# Substitutions in a nanobody against an actinomycete copper chaperone

The nanobody covered one side of a helix, the neighbouring β-strand and the loop after that strand on its target, a copper chaperone from Actinomycetes. All structures and changes in binding described here were computed, not measured.

Target sequence: MQTTYIVSGMTCGNCAKHVTEELQEIDGVTGVQVDWESGRTLVESHDRIPFDAVIAAVAEAGGYTVVEA

Starting nanobody: QVQLQESGGGLVQAGGSLRLSCAASGSISSNYDAGWYRQAPGKQRELVAHSDSYGGTRYADSVKGRFTISRDNAKNTVYLQMNSLKPEDTAVYYCNAEWEASPRGYEFYWGQGTQVTVSS

Here is the predicted structure of the unmutated complex.
Amino acid sequence: MQTTYIVSGMTCGNCAKHVTEELQEIDGVTGVQVDWESGRTLVESHDRIPFDAVIAAVAEAGGYTVVEA
Amino acid sequence: QVQLQESGGGLVQAGGSLRLSCAASGSISSNYDAGWYRQAPGKQRELVAHSDSYGGTRYADSVKGRFTISRDNAKNTVYLQMNSLKPEDTAVYYCNAEWEASPRGYEFYWGQGTQVTVSS
């Protein structure tokens, strides 16, 4: 399944890479696509990922914030 | 979007060899980093081998000298040659690929895993 989020605070490709690194470590995640300019972040997973886990991962990546799109 | 499919896993006796393949389908970058990871029951997924798009490679200490990562960019396929296998190498093996997606993106994918079982 695919879930789209908006991640705020990314300013460059390195930001997108860090967000990706944290998101891909969440159990059940099979793919991550990040557009750092718009903040649009697509997560592919077997099942729905708990939003708390997404919030924590995004915060760990660099203090970014996230909402469901 | 991209899907990664591992193959080549199976049951092998200690001291044997296996070659894993990871084939990408879909629109993958010509400049991707790839890796092989493994996860044994009750353990966290760990890096086994990594290949960057510039030809650099890196291996876990436990597999250095026994495992070799390679790639065939024409086929968008990554390989893991595993020699001198030990029972401790038993795990589900996963490949990944990741890349900067022009102009403003980053993409990362896991494969679905292939079981490797090494018996004594």
């Amino acid at each position: 399944m695919q879930t789209t989020y908006i991640v705020s605070g990314m300013t460059c490709g390195n930001c997108a890479k860090h967000v990706t690194e944290e998101l891909q470590e969440i159990d059940g995640v099979t793919g991550v696509q990040v557009d750092w300019e718009s903040g649009r972040t697509l997560v592919e997973s077997h099942d729905r990922i708990p939003f708390d886990a997404v919030i924590a991962a995004v915060a760990e990546a660099g203090g970014y914030t996230v909402v469901e799109a | 979007q991209v899907q990664l499919q591992e193959s080549g896993g199976g049951l092998v006796q200690a001291g044997g060899s296996l070659r894993l393949s990871c084939a990408a389908s879909g629109s993958i970058s010509s400049n991707y980093d790839a890796g092989w990871y493994r996860q044994a029951p009750g353990k966290q997924r760990e890096l086994v081998a990594h290949s960057d798009s510039y030809g650099g490679t890196r291996y876990a200490d436990s597999v250095k000298g026994r495992f070799t990562i390679s790639r065939d960019n024409a086929k968008n396929t990554v390989y893991l040659q595993m020699n001198s296998l030990k029972p401790e190498d038993t795990a589900v093996y996963y490949c990944n690929a990741e890349w900067e997606a022009s102009p403003r993106g980053y993409e990362f994918y896991w494969g679905q895993g292939t079981q490797v079982t090494v018996s004594s």

Numbering is sequential along each chain and follows no antibody scheme. The binder's third complementarity-determining region (CDR3) lay along the target strand. Its Arg104, Tyr106 and Phe108, followed by framework residue Trp110, formed backbone hydrogen bonds with target Trp36, Val34, Val32 and Thr30, respectively. Each candidate was made from, and compared with, the current lead, which was initially the starting nanobody.

## 1. Y106R

Computationally, the binder carrying Y106R bound far less favorably than the current lead. Binder Tyr106 had rested against Ala16, Lys17 and Thr20 of the target helix, whereas the arginine variant could not be placed reliably. Losing the ring and bringing a positive charge near Lys17 may both have contributed.

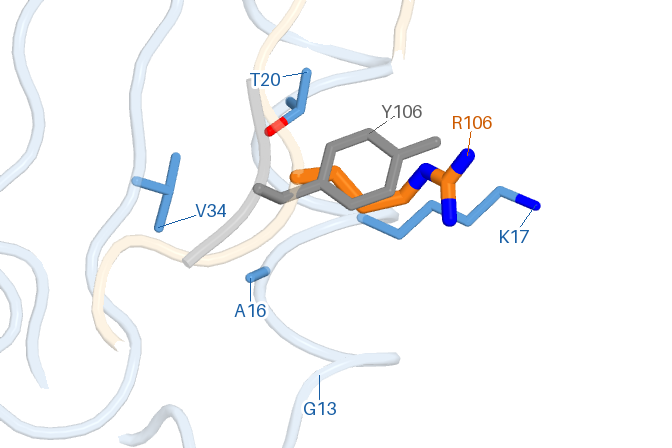
Y106R laid onto the earlier pose, with the old side chain gray, the new one orange and target Gly13, Ala16, Lys17, Thr20 and Val34 blue. Each close-up shows one of several predicted models, with close polar atoms joined by dashes; a bond that most other predictions lack is treated as absent in the text.

## 2. Y109M

For predicted binding, Y109M was strongly detrimental. In CDR3, Tyr109 had lain against target Gly31 and Gln33 and hydrogen-bonded to the latter. Methionine offers neither a flat ring nor a hydroxyl, a possible cause, but there was no dependable pose in which to check this.

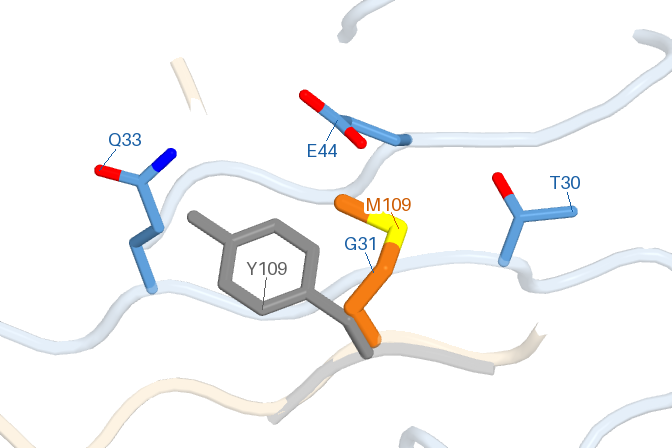
Y109M laid onto the earlier pose, with target Thr30, Gly31, Gln33 and Glu44.

## 3. F108Q

For F108Q, the model expected binding to fall sharply. Binder Phe108 had packed against Thr20 and Gln24 of the target helix, and the variant's placement was uncertain. A flexible, polar amide was probably a poor replacement for the nonpolar ring.

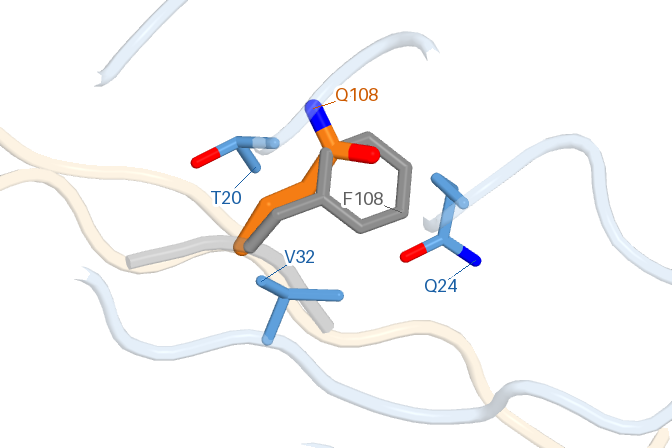
F108Q beside target Thr20, Gln24 and Val32.

## 4. G105I

The binder carrying G105I was predicted to bind more favorably than the current lead. Binder Gly105 had only grazed target Val34, Asp35 and Trp36, whereas isoleucine packed against Gln33 and Asp35. Its branched side chain added contact surface and may also have favored an extended backbone.

Elsewhere, binder Pro103 gained a backbone hydrogen bond to target Trp36, and binder Arg104 a salt bridge to target Asp35. The apparent costs were that binder Tyr109 lost its hold on target Gln33 and binder Glu98 approached the like-charged target Glu21. This candidate became the current lead.

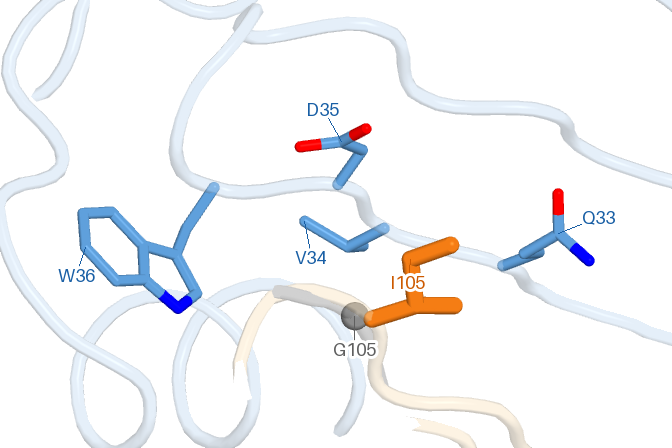
G105I beside target Gln33, Val34, Asp35 and Trp36.

## 5. Y106A

Y106A was highly detrimental to modelled binding, and no trustworthy pose emerged. Alanine's methyl group was presumably too small to cover target Ala16, Lys17 and Thr20 as the tyrosine ring had.

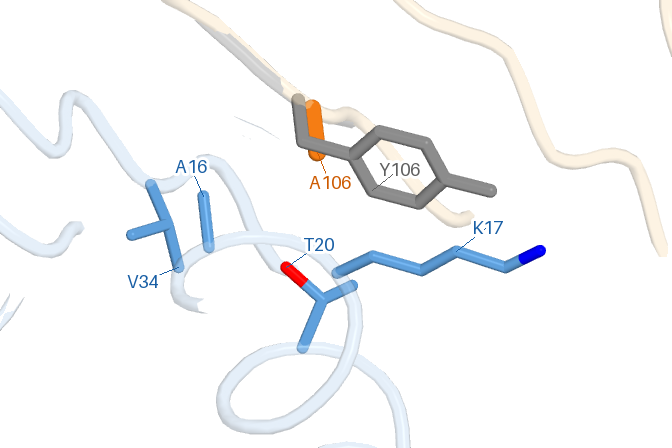
Y106A beside target Ala16, Lys17, Thr20 and Val34.

## 6. Y106E

With Y106E, binding was expected to drop steeply. Glutamate retained the contacts with target Ala16, Lys17 and Thr20 and the backbone bond to Val34, while binder Arg104 gained packing against target Trp36. The contacts therefore did not explain the loss. A carboxylate may have suited this surface less than a broad ring, even beside a lysine.

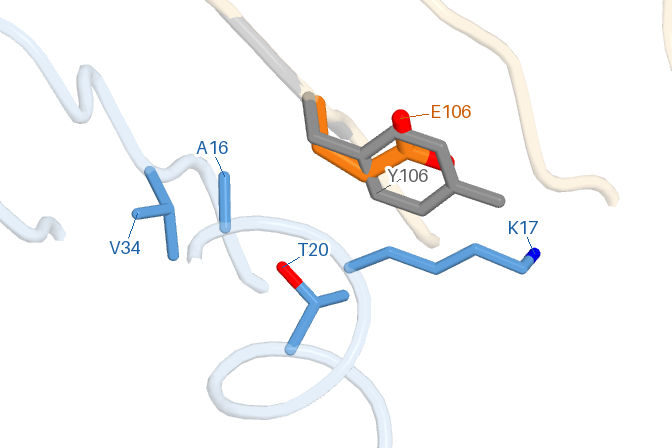
Y106E beside target Ala16, Lys17, Thr20 and Val34.

## 7. E107F

In the calculation, the E107F binder bound less favorably than the current lead. Binder Glu107 had both touched and hydrogen-bonded to target Gln33, and phenylalanine kept only the packing. Binder Ile105 also lost contact with Gln33. Hydrogen bonds gained from binder Tyr109 to target Gln33, and from the binder's Arg104 backbone to target Trp36, apparently did not compensate.

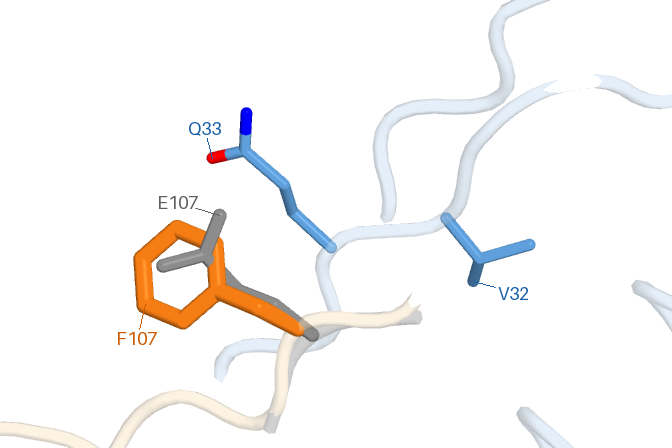
E107F beside target Val32 and Gln33.

## 8. Y106P

For computed binding, Y106P was severely detrimental, and the complex could not be modelled with confidence. Proline removed the aromatic ring that had met the target helix. It also lacks a backbone amide hydrogen, so it may have disrupted pairing with target Val34.

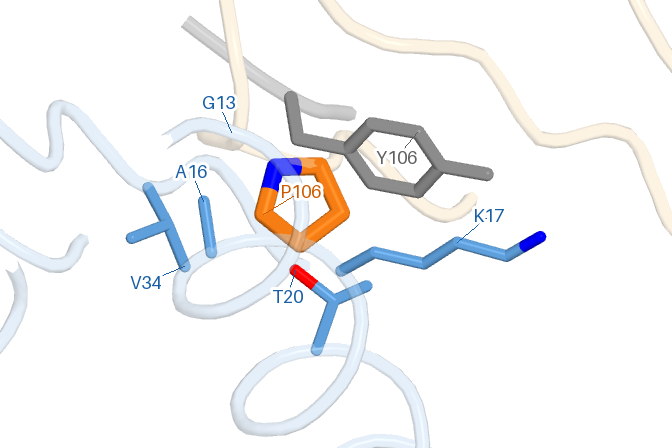
Y106P laid onto the earlier pose, with target Gly13, Ala16, Lys17, Thr20 and Val34.

## 9. F108L

For F108L, the model expected binding to fall. Leucine preserved the packing against target Thr20 and Gln24 and the backbone bond to Val32, but binder Trp110 lost its hydrogen bond to the Gln24 backbone. The smaller nonpolar side chain seemed to replace phenylalanine only in part.

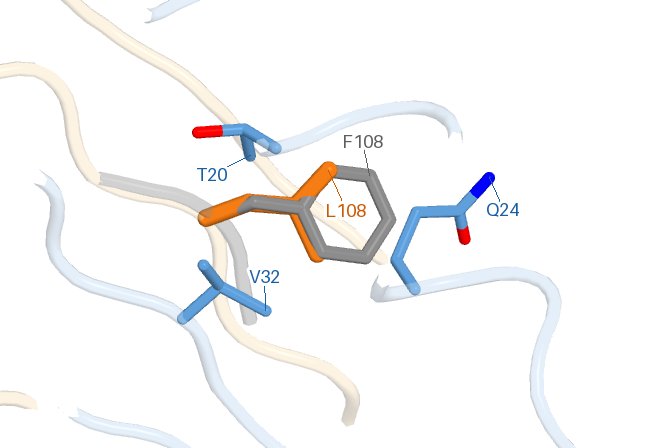
F108L beside target Thr20, Gln24 and Val32.

## 10. Y106R

Computationally, the binder carrying Y106R, this time alongside Ile105, bound much less favorably than the current lead. The tyrosine's contacts with the target helix again gave way to an uncertain pose. The added packing at the neighbouring binder position evidently did not make arginine tolerable.

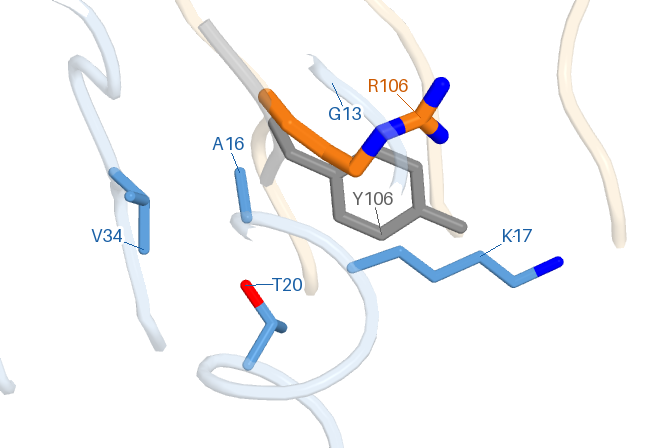
Y106R beside target Gly13, Ala16, Lys17, Thr20 and Val34.

## 11. F108M

F108M was strongly detrimental to predicted binding. Methionine still reached target Thr20 and Gln24 and paired with Val32, although binder Trp110 no longer rested on target Thr30. This modest change did not fully explain so large a loss, which may also have reflected methionine's flexibility.

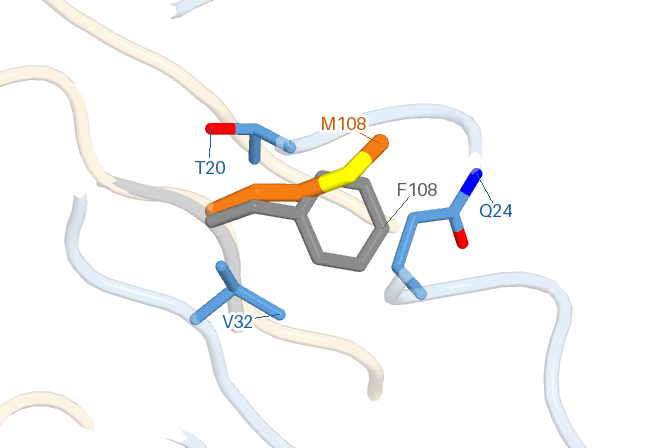
F108M beside target Thr20, Gln24 and Val32.

## 12. F108Y

With F108Y, computed binding fell steeply. The substitution added only a hydroxyl to the ring that had lain against target Thr20 and Gln24, yet no reliable pose was found. The site may have lacked room or a hydrogen-bonding partner for that group.

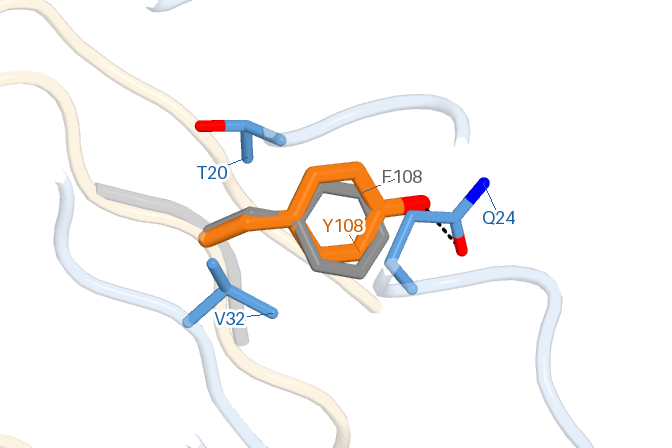
F108Y beside target Thr20, Gln24 and Val32.

## 13. Y106I

The Y106I binder was modelled as binding far less favorably than the current lead. Isoleucine kept contact with target Ala16 and Lys17 and the backbone bond to Val34 but missed Thr20, while binder Arg104 gained packing against target Trp36. Nonpolar character without the ring's reach appeared insufficient.

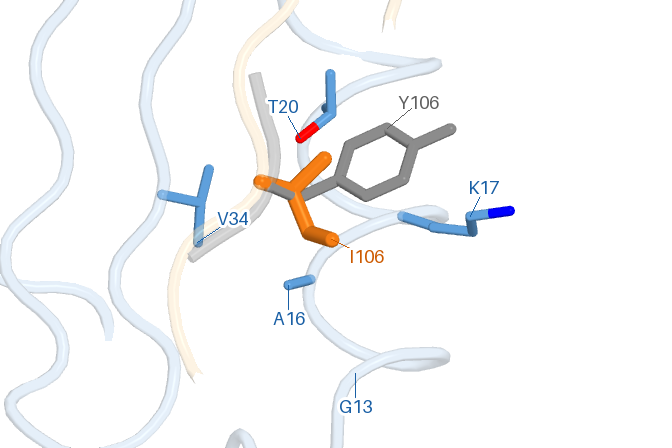
Y106I beside target Gly13, Ala16, Lys17, Thr20 and Val34.

## 14. F108S

For modelled binding, F108S was highly detrimental. Serine kept the backbone bond to target Val32 but exchanged the packing against Thr20 and Gln24 for a hydrogen bond to Gln24, against which binder Trp110 now also packed. These gains seemed worth much less than the lost ring.

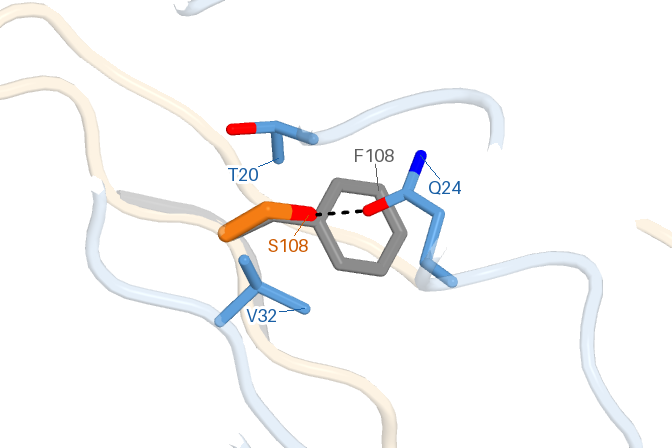
F108S beside target Thr20, Gln24 and Val32.

## 15. F108T

For F108T, the model expected a large fall in binding and could not settle on a placement. Threonine, short and polar like serine, probably could not cover target Thr20 and Gln24 as phenylalanine had.

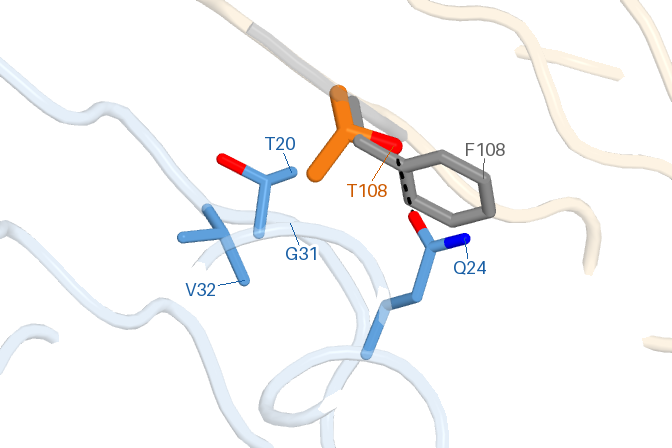
F108T beside target Thr20, Gln24, Gly31 and Val32.

## 16. F108W

The binder carrying F108W was predicted to bind much less favorably than the current lead. Tryptophan retained the contacts with target Thr20, Gln24 and Val32. Binder Trp110 gained packing against Gln24, and binder Glu98 was no longer close to target Glu21. None of this accounted for the loss, although the larger ring may have fitted with strain.

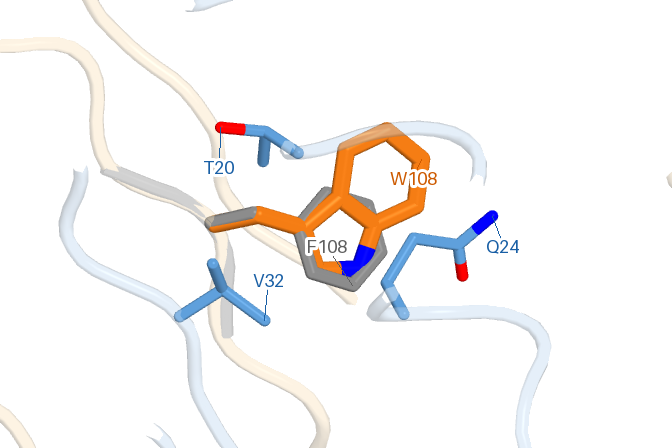
F108W beside target Thr20, Gln24 and Val32.

## 17. P103E

For predicted binding, P103E was beneficial. Proline and glutamate at this CDR3 position made the same backbone hydrogen bond to target Trp36, so the contacts offered no explanation. Releasing proline's backbone constraint may have let the loop settle more easily. This candidate, which also carried G105I, became the current lead.

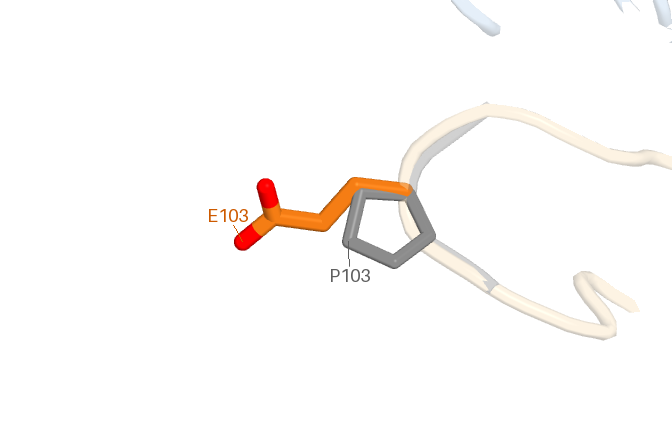
P103E, with no target residue near enough to be drawn.

## 18. R104T

For R104T, the model expected binding to rise. Binder Arg104 had lain against target Asp35 and Glu37 and formed a salt bridge with Asp35. Threonine instead hydrogen-bonded to Asp35 and packed against Trp36 and Glu37, keeping the backbone bond to Trp36. Binder Gln1 lost a contact with target Glu44.

A short polar side chain loses less freedom on binding than arginine does, which may have helped offset the missing salt bridge. The substitution was retained.

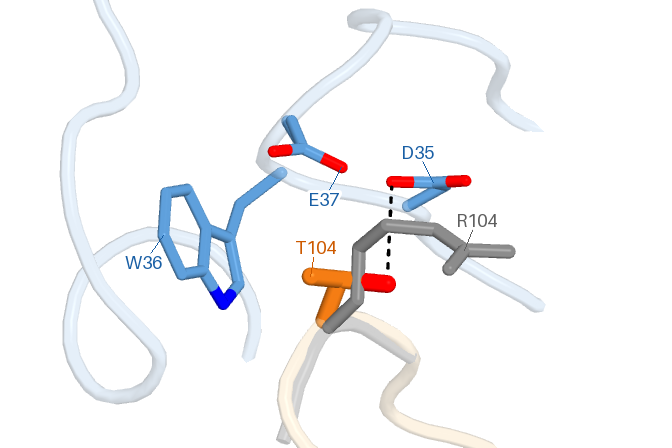
R104T beside target Asp35, Trp36 and Glu37.

## Final design and target preferences

The best design combined G105I, P103E and R104T. It was predicted to bind far better than the starting nanobody, and its interface was modelled with confidence.

Final sequence: QVQLQESGGGLVQAGGSLRLSCAASGSISSNYDAGWYRQAPGKQRELVAHSDSYGGTRYADSVKGRFTISRDNAKNTVYLQMNSLKPEDTAVYYCNAEWEASETIYEFYWGQGTQVTVSS

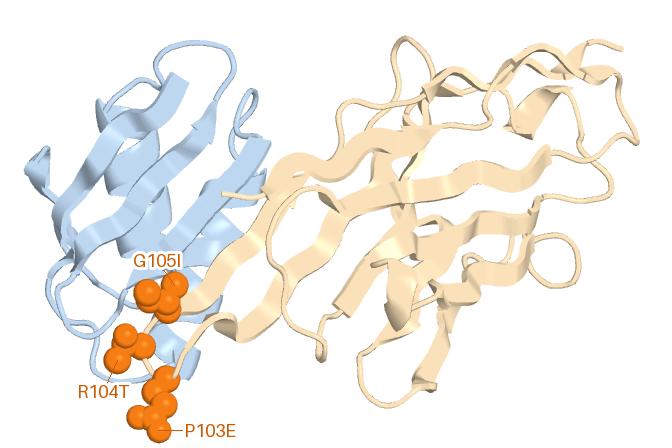
The whole final complex, with the target pale blue, the binder pale orange and the side chains changed from the start as orange spheres.

The predictions favored an extended binder segment whose backbone paired with target Thr30, Val32, Val34 and Trp36 while its aromatic side chains covered the helix. They preferred tyrosine at binder position 106, against target Ala16, Lys17 and Thr20, and phenylalanine at 108, against Thr20 and Gln24. Every replacement tried at either position lowered predicted binding, with leucine at 108 the least damaging. Binder Trp110 engaged target Gln24 and Thr30 but was never varied.

Along the target strand and loop, the predictions favored threonine over arginine at binder position 104, a branched nonpolar side chain over glycine at 105, and glutamate over proline at 103. They also favored keeping the binder's Glu107, a hydrogen-bonding partner for target Gln33, and Tyr109, which lay over target Gly31. Each of these preferences rested on a single comparison.

The changes most consistently disfavored were charged or aliphatic residues, including proline, at binder position 106, and smaller, more polar or bulkier side chains at 108. Several of these kept the same contact partners and still fared poorly, suggesting that the target helix rewarded a close match in shape more than contact alone.